Interviewer: The target is a DUF3310 domain-containing protein: MKKVRNDRVNPSYYTKNGLGCLDVIKAITDGLDPLEAFCIGNVTKYIWRWKDKNGVEDLRKARQYLDFLIQGQEEEHGIKTDRTTSD

The starting nanobody, numbered sequentially along its chain, is: QVQLQESGGGLVQAGDSLRLSCAASGRSVRRYVMGWFRQAPGKEREFVAASFVETHVADSVKGRFTISRNNAKNTVYLQMNSLKPEDTAVYYCVAGYFFYYSEWEDESSYDYWGQGTQVTVSS

In silico complex, binder last:
């Protein structure tokens, strides 16, 4: 007897709980600027698929995009610790 | 404004290696897709390689050419190995502010172009 899909269970990570990887990317990048959205989208893609695709290599790629964003945020938002009254 | 200056072109023998450099000035290119196009005499310009966080290399040179960048030096490099006469072309450094992989091979995506450097590979 064939198993029949029902509404309580999603058998694929692409449709888990009615969300696909692209749906998640859309939700978490909403309101980000294009650079942020591109980087976060790639992080999400690589985290989503790594066990099914390239394993650790995908985790390393996700880390590269995170590091890029972190560096930019630190440059903008106060890792320059000596902004006080120096000329 | 970003200004791009290529260097490293010249005349080489088939089988040789050559490294092109492209120095950017005017502003930091860390957030830009940087890359290379080439144009052989009588042919259309074609995509060679591009770099951002990841890299992409045209199928025709995959395995022979490698792109890299140094954001601290505001510079992108094209390492060309196992050169063939068909690699003879003017090589243009390019930069663009866009973030869709489908646009990386499209020359219209790039706002800034160098003047080009000649690479000639003799048999």
């Amino acid at each position: 007897m064939k198993k029949v899909r029902n509404d309580r269970v999603n058998p694929s990570y692409y449709t888990k709980n009615g969300l696909g990887c692209l749906d998640v990317i859309k939700a978490i990048t909403d309101g980000l600027d294009p650079l942020e959205a591109f980087c976060i989208g790639n992080v999400t893609k690589y985290i989503w698929r790594w066990k099914d695709k390239n394993g650790v290599e995908d985790l390393r790629k996700a880390r590269q995009y995170l590091d890029f964003l972190i560096q930019g945020q630190e440059e903008e938002h106060g890792i320059k610790t000596d902004r006080t009254t120096s000329d | 404004q970003v200004q791009l200056q290529e260097s490293g072109g010249g005349l080489v023998q088939a089988g040789d290696s050559l490294r092109l450099s492209c120095a950017a000035s005017g502003r930091s290119v860390r957030r830009y897709v940087m890359g290379w196009f080439r144009q052989a005499p009588g042919k259309e310009r074609e995509f060679v390689a591009a770099s951002f966080v990841e890299t992409h290399v045209a199928d025709s040179v995959k395995g022979r050419f490698t792109i890299s960048r140094n954001n601290a030096k505001n510079t992108v490099y094209l390492q060309m190995n196992s050169l063939k006469p068909e690699d003879t072309a003017v090589y243009y450094c390019v930069a663009g502010y866009f973030f869709y992989y489908s646009e990386w091979e499209d020359e219209s995506s790039y706002d800034y172009w160098g003047q080009g450097t000649q690479v000639t590979v003799s048999s």

Designer: All structures and outcomes here are computed predictions, and none has been tested by experiment.

Interviewer: The first candidate makes the swaps F52Y and V53D in the nanobody's CDR2 loop. What happens?

Designer: The starting design has no reliable placement on the target, so neither old residue has clear contacts. Predicted affinity falls. Adding a hydroxyl and a negative charge leaves the placement uncertain, and contacts cannot explain the drop. The start remains the baseline.

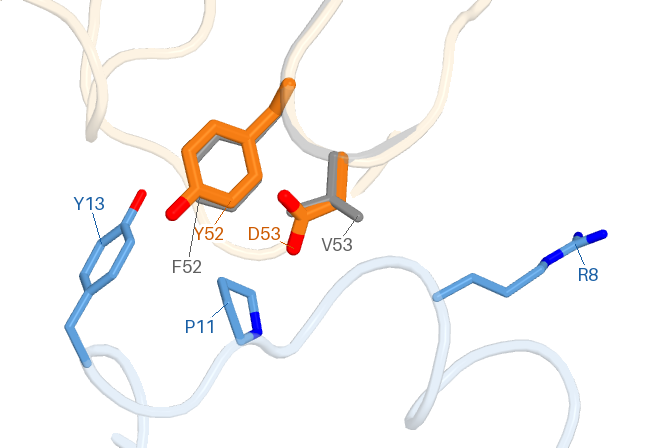
F52Y and V53D near target R8, P11 and Y13, with the old binder overlaid on the new pose, old side chains gray, new ones orange and target residues blue. Throughout, dashed lines are the polar contacts of just the one model drawn; only those that persist from model to model count as bonds in the text.

Interviewer: What about F52M, with F99E in CDR3?

Designer: Two phenylalanines without clear partners become a flexible methionine and a charged glutamate. Computed binding goes down, again with no trustworthy arrangement to interpret.

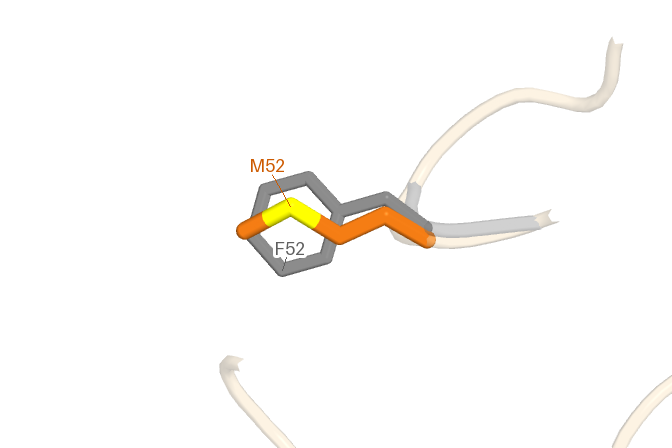
F52M, with no target residue close enough to draw.

Interviewer: And F52L with Y97K, also in CDR3?

Designer: Neither old ring has a defined contact. Predicted affinity rises, and a credible pose appears. Binder L52 rests against target F68, while binder K97 only grazes target P34. A compact, branched leucine may fit against that ring better than phenylalanine, though either swap could be responsible. Both enter the baseline.

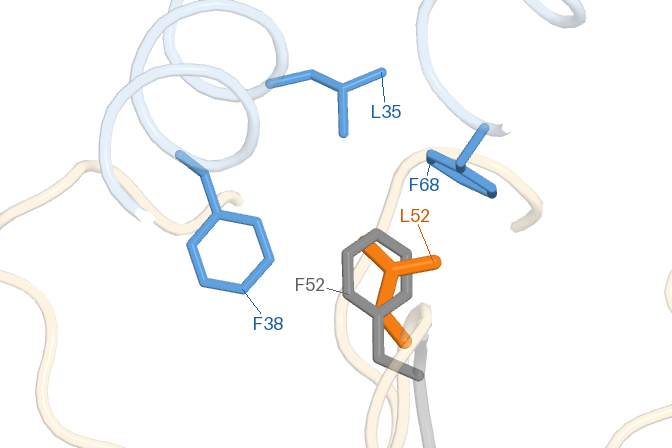
F52L beside target L35, F38 and F68.

Interviewer: From there, how do R31W in CDR1 and V53T fare?

Designer: In the baseline, R31 lies against target L35 and forms a salt bridge with target E76, while V53 nestles among target Q64, Y65 and F68. Computed binding goes down sharply, and the pose becomes uncertain. Losing a charge pair could hurt, as could putting a hydroxyl against two aromatic rings.

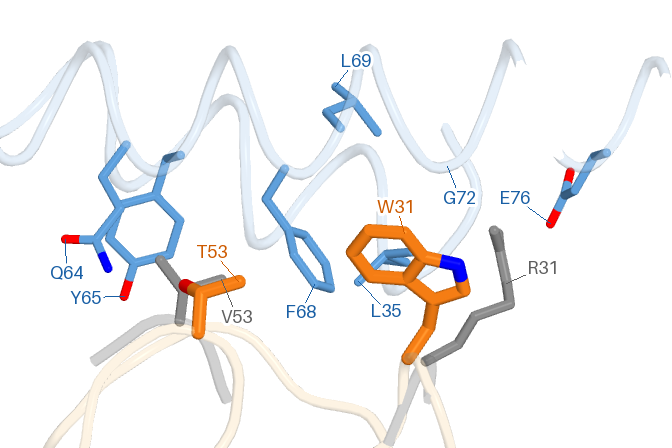
V53T and R31W overlaid on the earlier pose, near target L35, Y65, F68 and E76.

Interviewer: Suppose the swaps are R31G and L52M?

Designer: These replace the arginine that meets target L35 and E76 and the leucine on target F68. Predicted affinity falls steeply, with no dependable placement. Glycine offers neither charge nor side-chain packing, and methionine is more flexible than leucine, so both may loosen the fit.

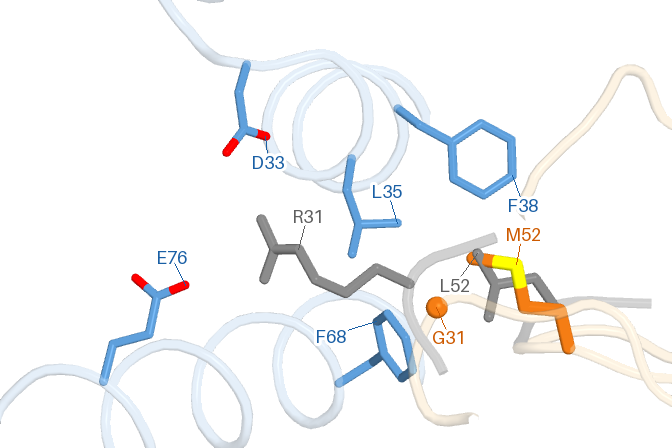
L52M and R31G with target D33, L35, F38, F68 and E76.

Interviewer: What does R31W do alongside Y100I in CDR3?

Designer: Binder Y100 leans on target I25 and K26, and R31 pairs with target E76. Computed binding goes down, and the new contacts are unclear. Tryptophan cannot make arginine's salt bridge, which is a plausible cost, but its effect is mixed with that of removing the tyrosine ring.

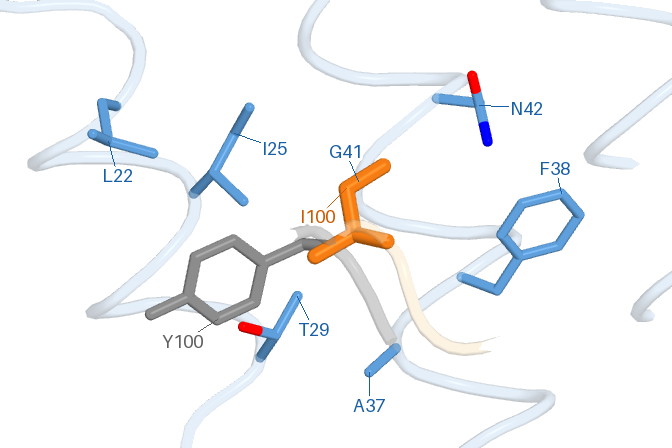
Y100I near target L22, I25, T29 and F38.

Interviewer: Take L52F, F98M and F99V together.

Designer: L52 touches target F68, and in CDR3, F98 touches target F38 and F99 target P34. There is a large fall in predicted affinity, and the binder no longer settles clearly. That fits a preference for leucine at 52, although two contacting rings disappear at the same time.

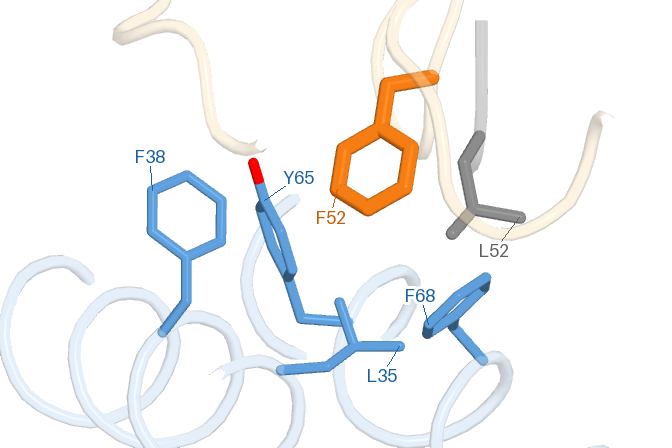
L52F among target L35, F38, Y65 and F68.

Interviewer: How about V53Y and Y100W?

Designer: Both enlarge a contacting side chain: V53 sits against target Q64, Y65 and F68, and Y100 against target I25 and K26. Computed binding goes far down, leaving no reliable pose. The space that holds valine may be too tight for tyrosine, and the tryptophan could contribute too.

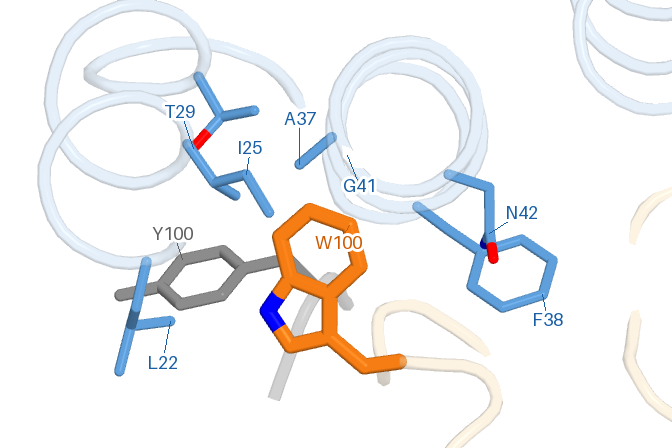
Y100W overlaid on the earlier pose, near target L22, I25 and F38.

Interviewer: What comes of R30W in CDR1 with E54Y in CDR2?

Designer: R30 forms a salt bridge with target E75. E54 forms one with target K61, and also packs against and hydrogen-bonds to target Y46 and Y65. Predicted affinity falls heavily, and the placement is unresolved. A lysine and two tyrosine hydroxyls suit a carboxylate, so tyrosine is probably a poor substitute at 54, though it is not tested alone.

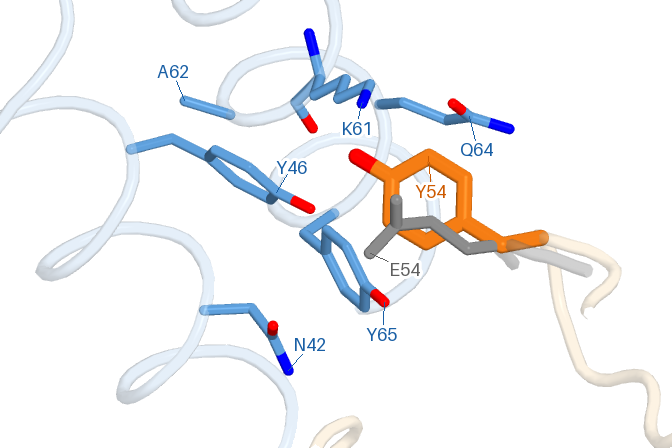
E54Y overlaid on the earlier pose, near target Y46, K61 and Y65.

Interviewer: And V53L, F98H and F99Q?

Designer: The valine contacts target Q64, Y65 and F68, and the phenylalanines cover target F38 and P34. Computed binding goes down by a wide margin, without a convincing pose. Leucine may crowd the valine's site, while histidine and glutamine bring polar groups to a greasy surface.

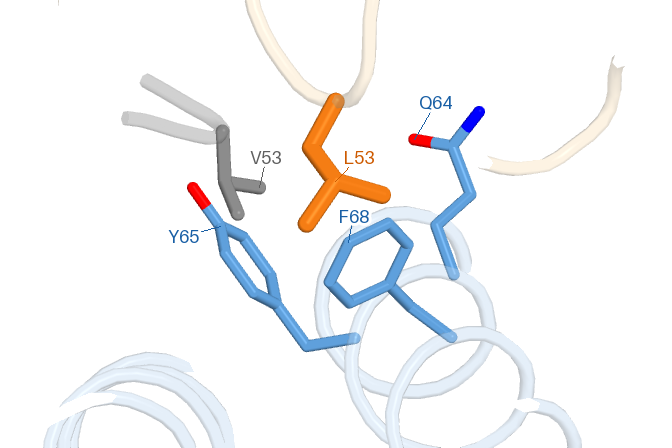
V53L beside target Q64, Y65 and F68.

Interviewer: What if R30Y is paired with Y100W?

Designer: R30 reaches target E75, and Y100 lies on target I25 and K26. Predicted affinity falls. The candidate's position is too uncertain to show what either new ring does, or which swap costs it.

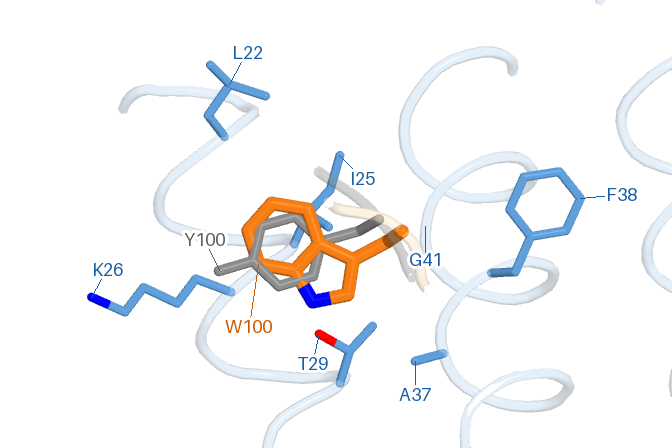
Y100W near target I25, K26, T29 and F38.

Interviewer: And R30Y with W104E in CDR3?

Designer: Besides the arginine paired with target E75, this changes a tryptophan resting on target F38. Computed binding goes down, and no clear pose emerges. A charged glutamate may be a poor stand-in while that position packs against a ring, but the two swaps cannot be separated.

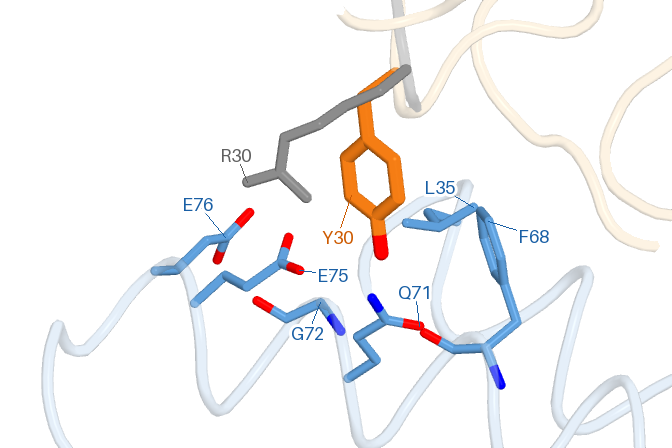
R30Y overlaid on the earlier pose, near target L35, F68, G72 and E75.

Interviewer: How do L52Y and E54Q turn out?

Designer: L52 meets target F68, and E54 links target K61, Y46 and Y65. Predicted affinity falls a long way, with the new contacts undefined. Glutamine keeps glutamate's shape but lacks the charge for a salt bridge, and tyrosine returns a bulky ring to 52. Either could matter.

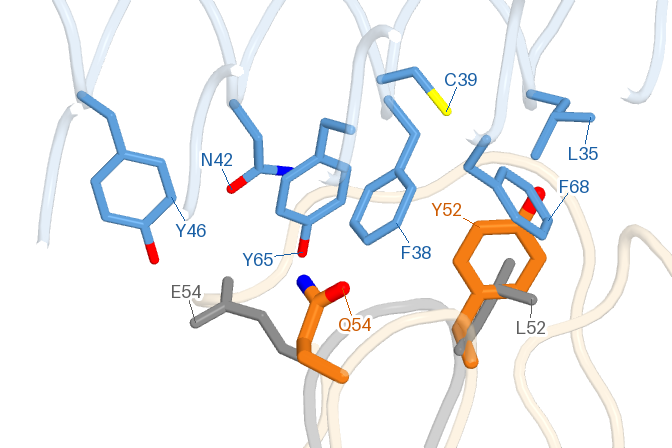
E54Q and L52Y overlaid on the earlier pose, near target F38, Y46, Y65 and F68.

Interviewer: What about R30N with F98W?

Designer: The old residues contact target E75 and F38, respectively. Computed binding goes down, and the binder has no dependable position. Asparagine has a short reach and tryptophan may be oversized for the phenylalanine's place, but no contacts confirm either idea.

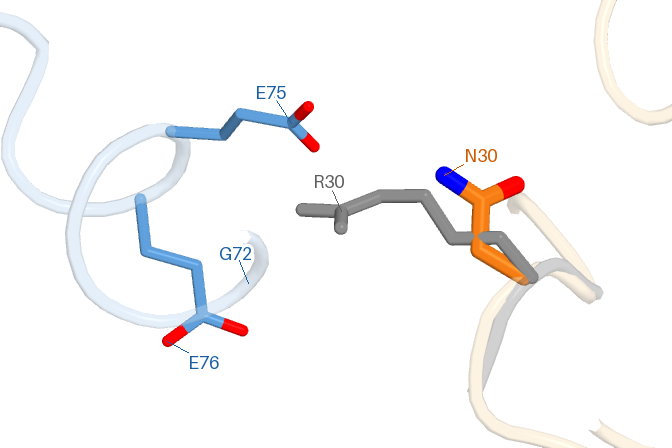
R30N overlaid on the earlier pose, near target G72, E75 and E76.

Interviewer: Now V29I and R30Y, neighbours in CDR1?

Designer: V29 has no lasting target contact, and R30 has its salt bridge to target E75. Predicted affinity rises, and both swaps join the baseline. I29 makes no steady contact either, but Y30 packs against target L35, F68, G72 and E76 and hydrogen-bonds to target Q73. Glycine's lack of a side chain probably leaves room for the ring to lie along the helix.

The pose also shifts. Binder R31 gains packing with target E76, L52 with target F38, and F98 with target P34. Meanwhile E54 stops packing against target Y46, F99 leaves target P34, and Y100 leaves target I25. Tyrosine is an appealing explanation, yet both earlier candidates carrying it lose ground, so the accompanying swap matters.

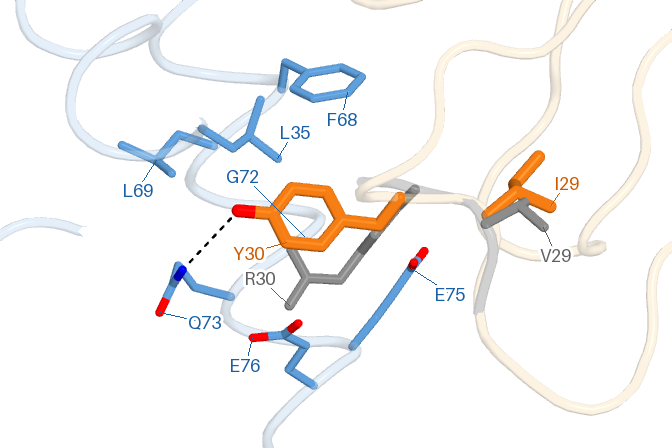
R30Y and V29I near target L35, F68, G72, Q73 and E76, with the old binder overlaid on the new pose.

Interviewer: What follows from F99S, Y100F and S102L?

Designer: In the shifted pose, none of these CDR3 residues holds a steady target contact. Computed binding goes up, and all three swaps are kept. F100 now packs against target P34 and F38, while S99 and L102 have no regular partner and R31 loses its packing with target E76. Dropping the hydroxyl may suit that nonpolar patch, although the swap is not isolated.

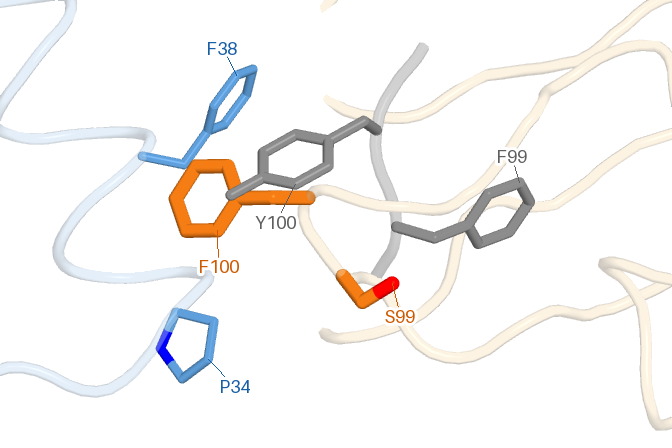
Y100F and F99S with target P34 and F38.

Interviewer: And L52V, V53L and F100V?

Designer: L52 now touches target L35, F38 and F68. V53 packs against target Q64, Y65 and F68, with a backbone hydrogen bond to that glutamine, and F100 covers target P34 and F38. Predicted affinity falls sharply, and the pose becomes unreliable. All three replacements are hydrophobic, which suggests that size and shape count as well as greasiness.

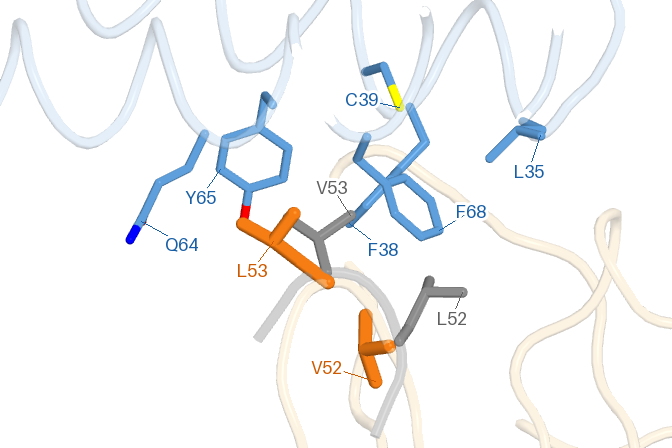
V53L and L52V among target L35, F38, Q64, Y65 and F68.

Interviewer: How does H56S in CDR2 do with W104E?

Designer: Neither old residue consistently touches the target in this baseline. Computed binding goes up, and both swaps carry forward. The new residues make no steady contacts either, so the interface does not explain the gain. W104E may be tolerable here because the tryptophan no longer rests on target F38.

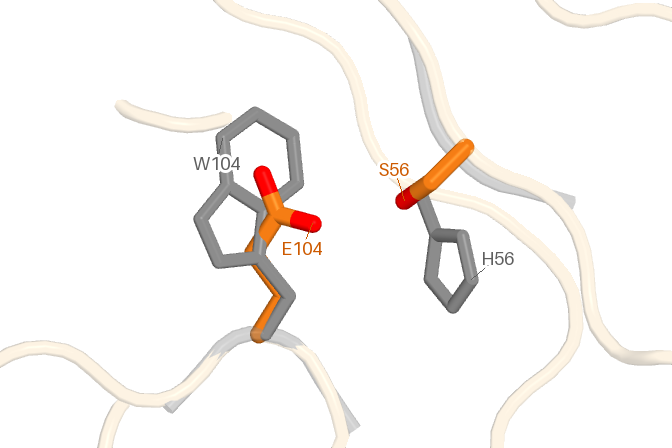
H56S and W104E, with no target residue close enough to draw.

Interviewer: What happens with Y30R and F100G?

Designer: Y30 lies against target L35, F68, G72 and E76 and bonds to target Q73, while F100 sits on target P34 and F38. Predicted affinity falls greatly. The pose moves: R30 packs against target Q71, and G100 merely brushes target P34. E54 gains a hydrogen bond to target Y46, but L52 loses target L35 and F98 loses target P34. Together, the two rings probably help hold the neighbouring contacts in place.

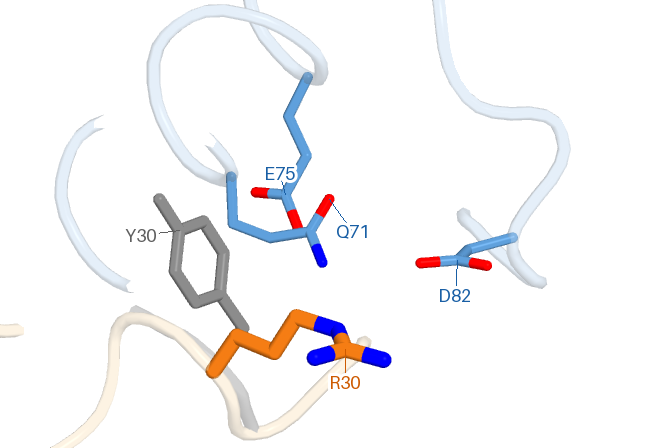
Y30R near target Q71, E75 and D82, with the old binder overlaid on the new pose.

Interviewer: Which design is best overall?

Designer: The one carrying V29I, R30Y, F52L, H56S, Y97K, F99S, Y100F, S102L and W104E. Its predicted affinity is far above the start's, and its interface is modelled with moderate confidence.

Its sequence is: QVQLQESGGGLVQAGDSLRLSCAASGRSIYRYVMGWFRQAPGKEREFVAASLVETSVADSVKGRFTISRNNAKNTVYLQMNSLKPEDTAVYYCVAGKFSFYLEEEDESSYDYWGQGTQVTVSS

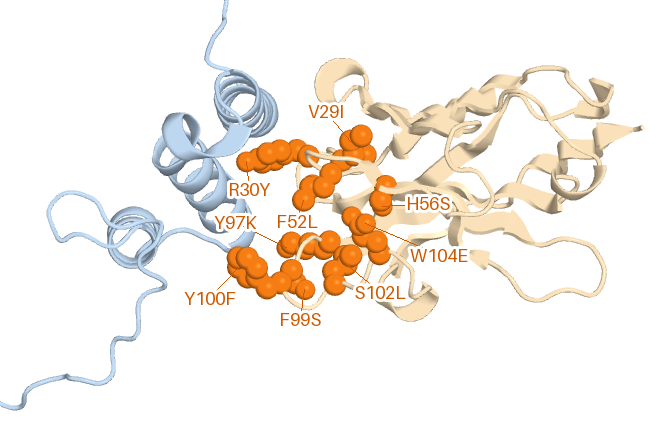
The whole final complex, with the target pale blue, the binder pale orange and side chains that differ from the start as orange spheres.

Interviewer: So what does this target want from a binder?

Designer: The predictions favor closely fitted hydrophobic cover for target P34, L35, F38, Y65 and F68. On the binder, that means leucine at 52, a small valine at 53 and phenylalanines at 98 and 100, plus a tyrosine at 30 that lies over target G72 and hydrogen-bonds to target Q73. Complementary charges flank this patch: binder R31 pairs with target D33 and E76, and binder E54 pairs with target K61 while hydrogen-bonding to target Y65.

They disfavor candidates that remove either charge, put a ring at 52, make 53 larger or polar, replace F98, or trade the ring at 100 for a smaller side chain or tryptophan. Because the swaps come in groups, each preference is an inference, and it is best judged in the current pose, since a shift changes which residues touch the target.